Scientist: The target is a cysteine-rich small domain-containing protein from the Terrabacteria group.

Target sequence: MGESKTHNYQFFNHTACEYYPCHDMPAEELNCLFCFCPLYCLGDTCGGNFTYVGEAGDIKDCSACTLPHHRENYAYIMRQYQRVKELAARRS

Starting minibinder: SRLNMLKRERRKLKKELISLINELERLIGKLRSSHPHKPFAYLKEIEKIIEKESYEEQIIRLKFLIMILKMKIRQVRVMIDNQ

This is the structural model for those sequences.
């Protein structure tokens, strides 16, 4: 990656979103790129804020979680993506 | 030429991106949950930014967006398997 350039590709605030703002965060910190959090499949180990709901307690509810939206969490999400790729490789 | 190689790579990446968007839409349609929100709607706005960038910058952004879409597709497949 071009380290001498801005990291513009790592952040996008989508003010035109129908649900904007989905969390109470400054616009310069609310990152929409990872909306629909890519770490959901890591279950309890995603590092996010979740609860289990539903009749059987088997539905992961992330509605209060802001982890994927914090601009500073970009590096964390990218590190966890390696774990997601490893899980996918095992199931193929 | 180098320019033609960059244009070819960009076209390839754009085709892959479109394919992933269609796949994600198809998979989200299989979710029975109330999930009205379209987690890739911002792509049209990002495309406007991309068009103003150099071909090298466009390729970097396209590769990044492809990676994000693959992450989301993986997640939706897990959600489908769990419903």
């Amino acid at each position: 990656m071009g380290e001498s350039k801005t990291h513009n590709y790592q952040f996008f605030n989508h003010t035109a979103c129908e649900y904007y703002p989905c969390h109470d965060m400054p616009a310069e910190e609310l990152n929409c790129l990872f909306c629909f959090c890519p770490l959901y499949c890591l279950g309890d180990t995603c590092g996010g804020n979740f609860t289990y709901v539903g009749e059987a307690g088997d539905i992961k509810d992330c509605s209060a979680c802001t982890l994927p939206h914090h601009r500073e969490n970009y590096a964390y999400i990218m590190r966890q993506y390696q774990r997601v790729k490893e899980l996918a490789a095992r199931r193929s | 030429s180098r320019l033609n190689m960059l244009k070819r790579e960009r076209r390839k990446l754009k085709k892959e991106l479109i394919s992933l968007i269609n796949e994600l839409e198809r998979l989200i349609g299989k979710l029975r949950s109330s999930h009205p929100h379209k987690p890739f709607a911002y792509l049209k706005e990002i495309e406007k930014i991309i068009e103003k960038e150099s071909y090298e910058e466009q390729i970097i952004r396209l590769k990044f967006l492809i990676m994000i879409l693959k992450m989301k597709i993986r997640q939706v497949r897990v959600m489908i398997d769990n419903q």

All structures and binding effects here are computed rather than measured.

The first step is Y42R. Binder Y42, in helix 2, lies against target F12, H14 and L33 and hydrogen-bonds to the L33 backbone. What happens?

Colleague: The edit is predicted to be deleterious, so the start remains the running best. The variant has no reliable placement, but arginine probably cannot replace the ring's broad packing surface.

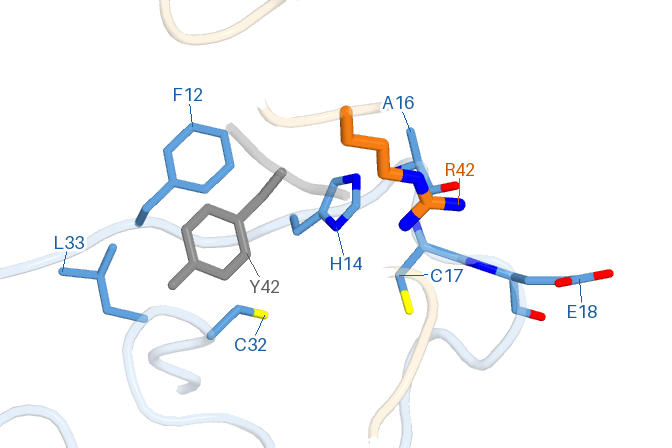
Y42R overlaid on the earlier pose, with the old side chain gray, the new one orange and target residues, including F12, H14 and L33, blue. In every panel, a dashed line is a polar contact in that particular model; a bond that most other predictions lack is treated as absent in the text.

Scientist: And M71I? Binder M71, in helix 3, touches target P38 and Y81.

Colleague: Predicted affinity is lower, and methionine stays. The binding geometry is uncertain; a shorter, branched side chain may fit poorly here.

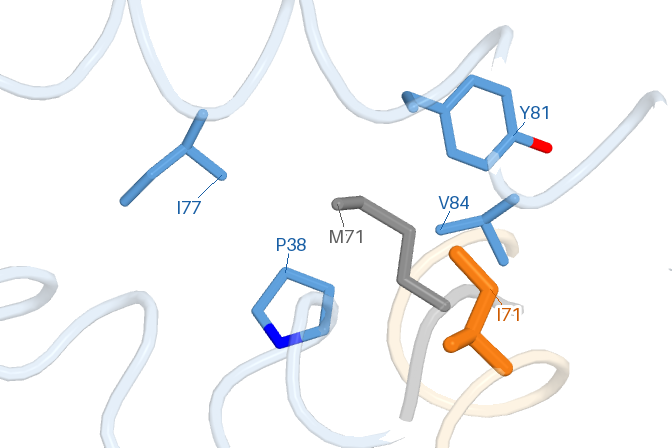
M71I near target P38, I77 and Y81.

Scientist: What about D81R? Binder D81, late in helix 3, makes no consistent target contact.

Colleague: That is predicted to be strongly beneficial and becomes the running best. Arginine hydrogen-bonds to the backbone of target L87 and R90 and rests against R90. It likely supplies the reach and donor groups that aspartate lacks.

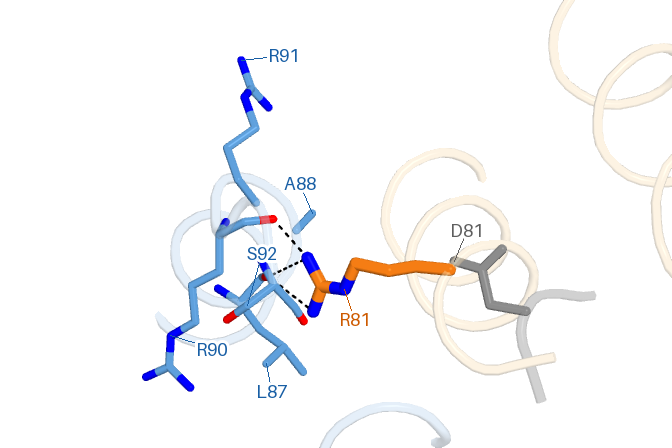
D81R beside target L87, A88 and R90.

Scientist: Next is Q75W. Binder Q75 hydrogen-bonds to the backbone of target C37 and C41 and touches P38, Y40 and C41.

Colleague: This is expected to be a weaker binder, so it is dropped. Tryptophan meets target F36 and Y40, but that apparently does not repay the lost hydrogen bonds.

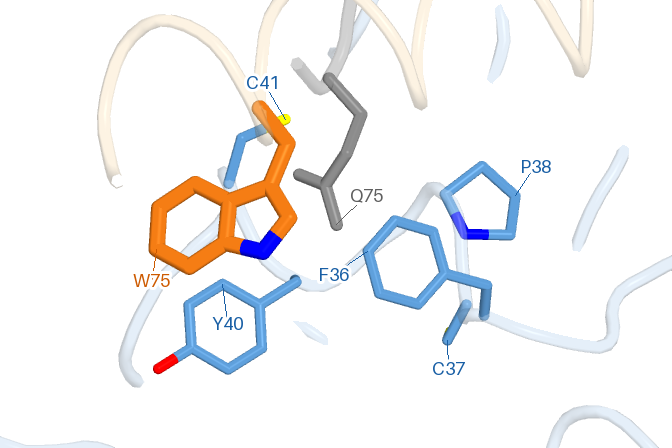
Q75W with target F36, C37, Y40 and C41.

Scientist: How does I68E fare? Binder I68 sits against target L33 and F34.

Colleague: It is computed to be highly unfavorable, and isoleucine stays. No dependable pose emerges, though burying a charge among hydrophobic residues is the likely cost.

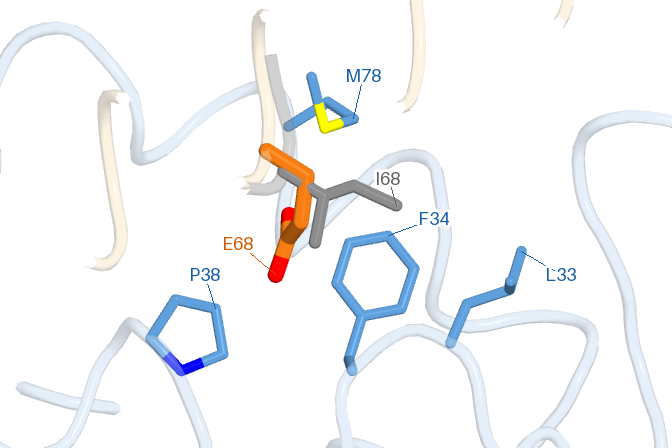
I68E overlaid on the earlier pose, near target L33 and F34.

Scientist: And K70F, where the binder's lysine only grazes target Y81?

Colleague: Predicted affinity is much lower, so lysine stays. The variant cannot be placed with confidence, and that faint contact does not explain the loss.

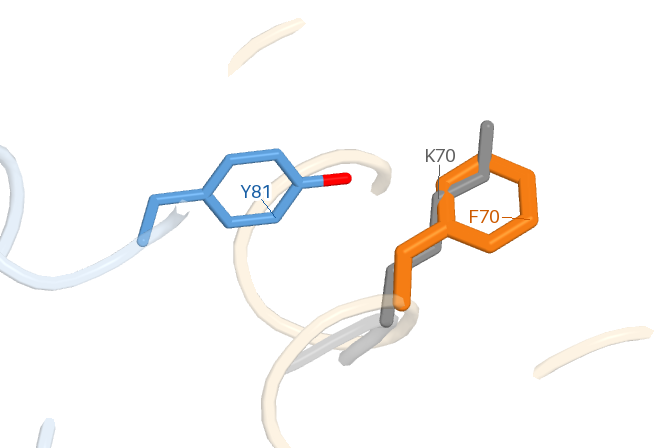
K70F overlaid on the earlier pose, beside target Y81.

Scientist: What does F64H do? Binder F64, in helix 3, touches target Y9, Q10, L33, F34, Y74 and M78.

Colleague: The variant is expected to be a much stronger binder and takes over as the running best. Histidine contacts target M1 and Y9 and hydrogen-bonds to target Y74. Binder E45 and E57 also gain hydrogen bonds, to target H14 and S4 respectively. A smaller, polar ring may suit the tyrosine hydroxyl nearby.

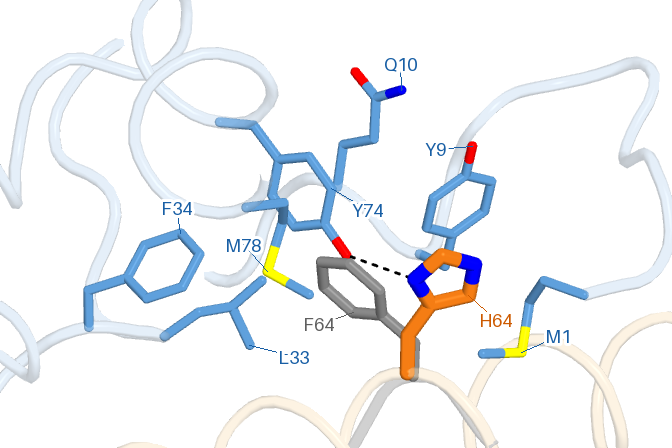
F64H among target Y9, L33, F34 and Y74.

Scientist: Then E57F, replacing the binder glutamate that bonds to target S4?

Colleague: It is predicted to be very harmful and is discarded. Phenylalanine reaches target N8 and Y9, but the S4 bond disappears, as do bonds elsewhere to target H14 and Y19. This edge seems to prefer a polar partner.

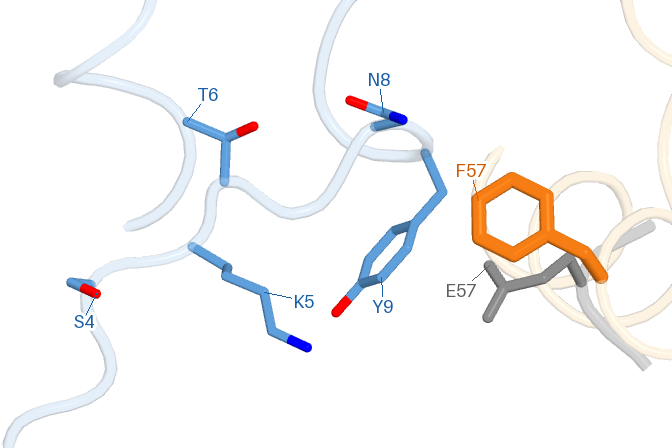
E57F near target S4, N8 and Y9.

Scientist: This step pairs H37F with K72L. Binder H37, in a loop, touches target Y19 and C35. Binder K72 hydrogen-bonds to the backbone of target L33 and C35 and contacts F34.

Colleague: Together they are predicted to be neutral, and neither is kept. Both new side chains meet target F36, and leucine also reaches target P38. Added packing may offset the lost lysine bonds.

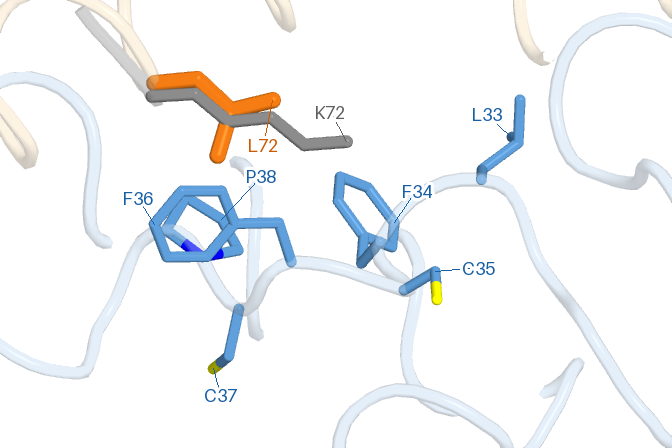
K72L beside target L33, C35, F36 and P38.

Scientist: What about R74F with Q75R? Binder R74 hydrogen-bonds to target Y81 and touches A88 and the likewise positive K85. Binder Q75 bonds to the backbone of target C37, Y40 and C41.

Colleague: The pair is computed to be favorable, giving a new running best. Phenylalanine lies against target Y81, V84, K85 and A88, while arginine keeps the target C37 bond and contacts F36, P38 and Y40. Less charge repulsion and more packing could explain it, but neither edit can be credited alone.

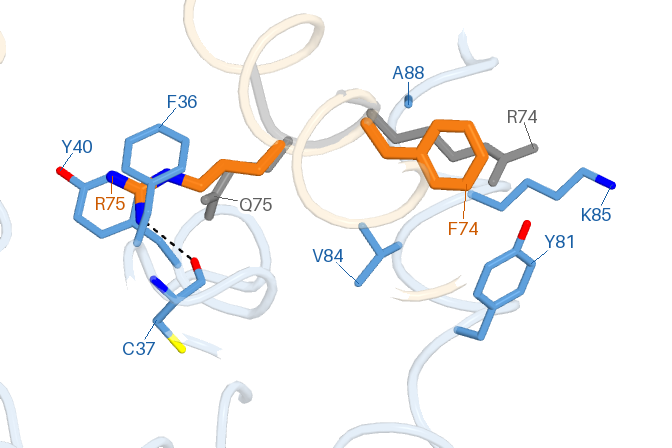
R74F and Q75R with target F36, C37, Y81 and K85.

Scientist: Next, R61N. Binder R61 hydrogen-bonds to the backbone of target N8 and leans on Y9.

Colleague: Predicted affinity is about the same, and arginine stays. Asparagine still touches target Y9 and bonds to its backbone, plausibly an even trade.

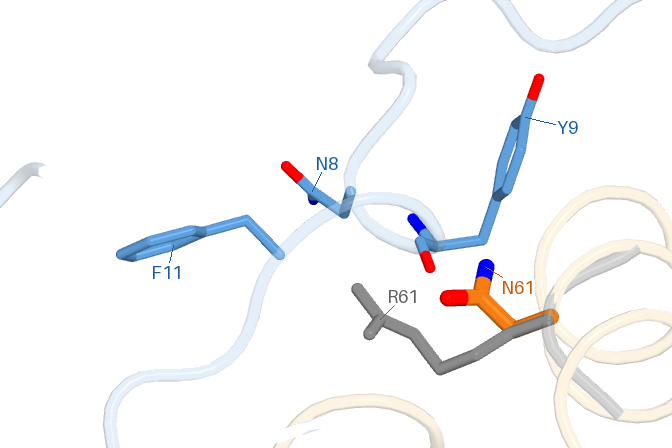
R61N near target N8 and Y9.

Scientist: And F74Y, at the binder ring covering target Y81, V84, K85 and A88?

Colleague: It is predicted to be harmless, though it is not carried forward. Tyrosine keeps those contacts and adds a hydrogen bond to target Y81, which suggests the ring matters more than the hydroxyl.

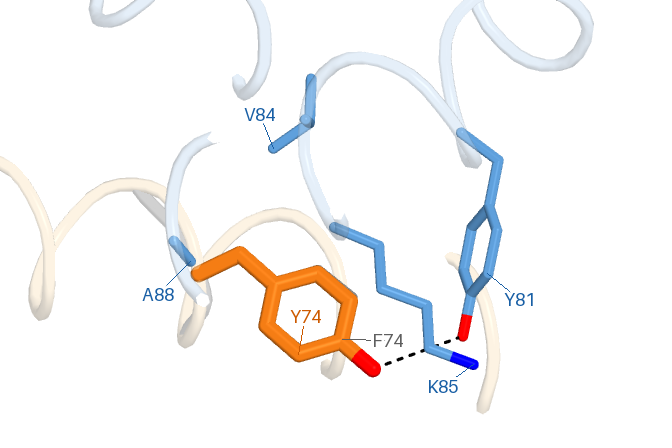
F74Y against target Y81, V84, K85 and A88.

Scientist: How about E45W? Binder E45, in helix 2, now touches only target F12.

Colleague: The computed effect is neutral, so glutamate stays. Tryptophan spreads over target F12, H14 and A16, but this surface may be too exposed to reward it.

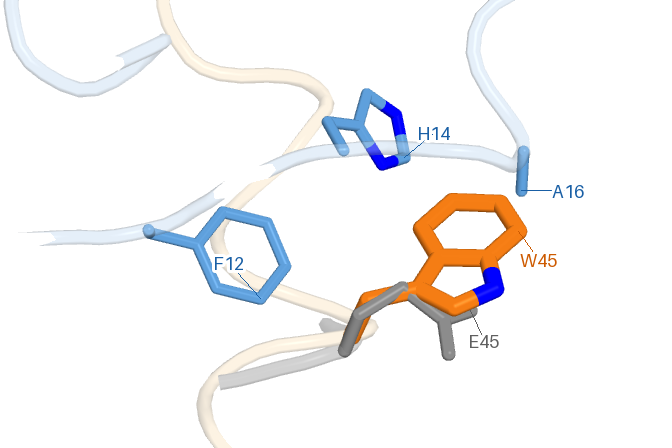
E45W with target F12, H14 and A16.

Scientist: What does H37L do to the binder loop's contact with target Y19 and C35?

Colleague: Binding is expected to be similar, and the running best stands. Leucine retains only target Y19, so the C35 contact appears dispensable.

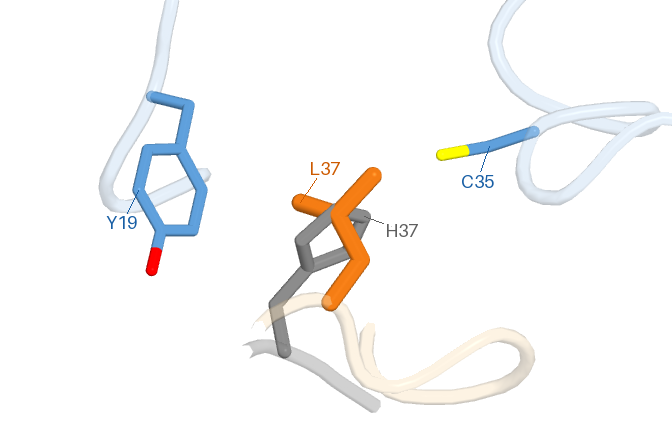
H37L beside target Y19 and C35.

Scientist: Now K72M. Binder K72 bonds to the backbone of target L33 and C35 and touches F34 and F36.

Colleague: The edit is predicted to be neutral and is not adopted. Methionine holds only the target F36 contact. Perhaps lysine's bonds barely repay the cost of stripping water from its charge.

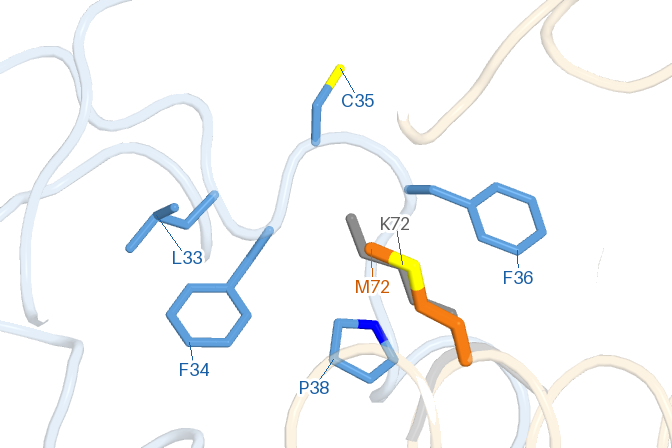
K72M near target L33, C35 and F36.

Scientist: Suppose that same K72M comes with R75V. Binder R75 lies along target F36, P38 and Y40 and bonds to the C37 backbone.

Colleague: That combination is predicted to be strongly deleterious and is rejected. Methionine touches only target F34, valine only target P38, and neither bonds to the backbone. Since K72M alone is tolerated, the cause is probably R75V, or losing both donors at once.

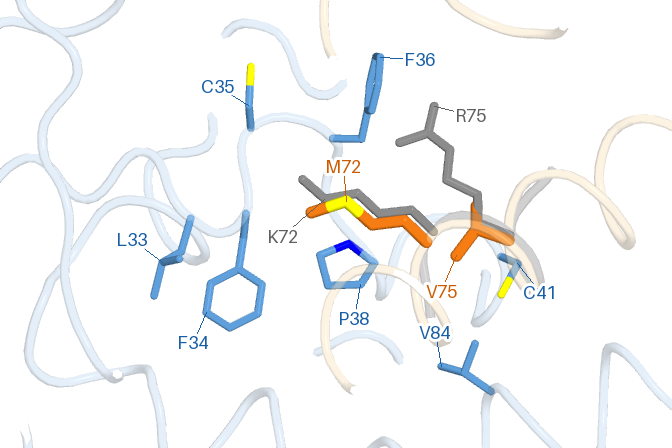
K72M and R75V with target F34, C35, F36 and P38.

Scientist: And H37W, again replacing the binder histidine against target Y19 and C35?

Colleague: Predicted affinity hardly moves, so histidine remains. Tryptophan just brushes target Y19, another sign that this position contributes little.

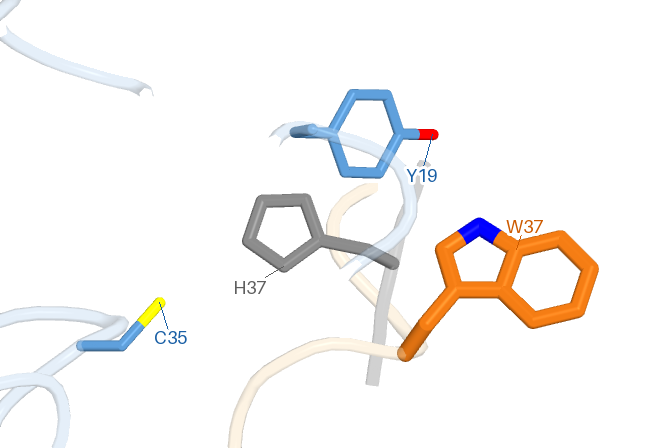
H37W near target Y19 and C35.

Scientist: What about R61K, at the binder arginine that bonds to the target N8 backbone and touches Y9?

Colleague: It is predicted to be harmful and is set aside. Lysine bonds to target T6 and N8 and still touches Y9, but binder H37, I49 and I60 lose contact with target Y19, F12 and Y9 respectively. Asparagine is tolerated here, so a shifted fit is a likelier cause than a need for arginine.

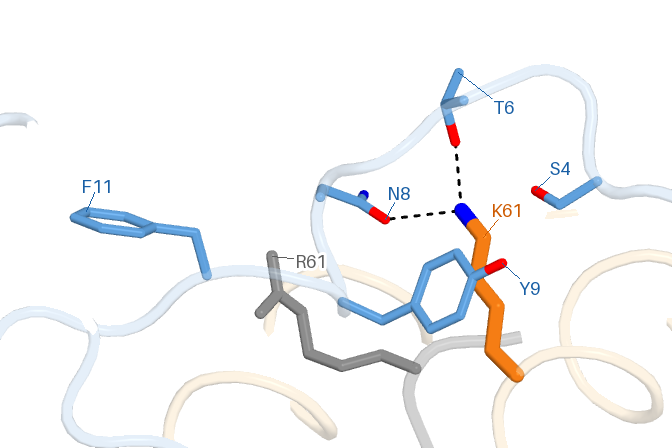
R61K beside target T6, N8 and Y9.

Scientist: How do I68V and K70S fare together? Binder I68 touches target L33, F34 and M78, and binder K70 rests on target Y81.

Colleague: They are computed to be neutral, leaving the running best unchanged. Valine keeps target F34 and serine keeps target Y81. Modest trimming seems easier to accommodate than the earlier charge at 68 or bulky ring at 70.

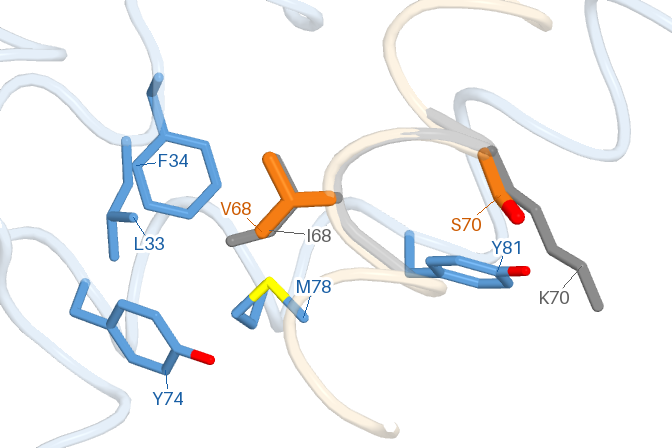
I68V and K70S with target L33, F34, M78 and Y81.

Scientist: Which design is best overall?

Colleague: The one carrying F64H, R74F, Q75R and D81R, which is expected to be a much stronger binder than the start.

Its sequence: SRLNMLKRERRKLKKELISLINELERLIGKLRSSHPHKPFAYLKEIEKIIEKESYEEQIIRLKHLIMILKMKIFRVRVMIRNQ

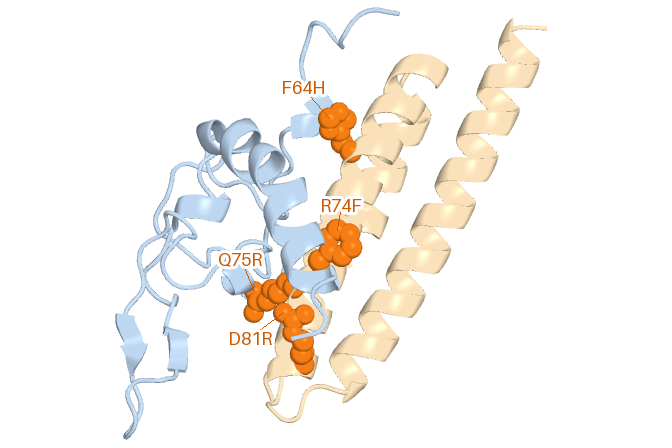
The final complex, with the target pale blue, the binder pale orange and side chains that differ from the start as orange spheres.

Scientist: So what does this target want from a binder?

Colleague: The predictions favor a hydrophobic center on helix 3, with binder I68 and an unbranched M71 covering target L33, F34, P38 and Y81. Helix 2 adds an aromatic Y42 against target F12 and H14. At binder position 74, either phenylalanine or tyrosine suits the target surface from Y81 to A88.

Around that center, they favor well-placed hydrogen bonds: histidine at binder 64 for target Y74, arginine at binder 81 for the backbone of target L87 and R90, and a long donor at binder 75 for the target C37 backbone. Binder positions 37 and 45 look permissive, as does 72 while R75 is present.

They argue against a charge at binder 68, arginine at 42, isoleucine at 71, phenylalanine at 57 or 70, tryptophan at 75, and removing the donors at 72 and 75 together. Even a conservative swap such as R61K can lower predicted affinity.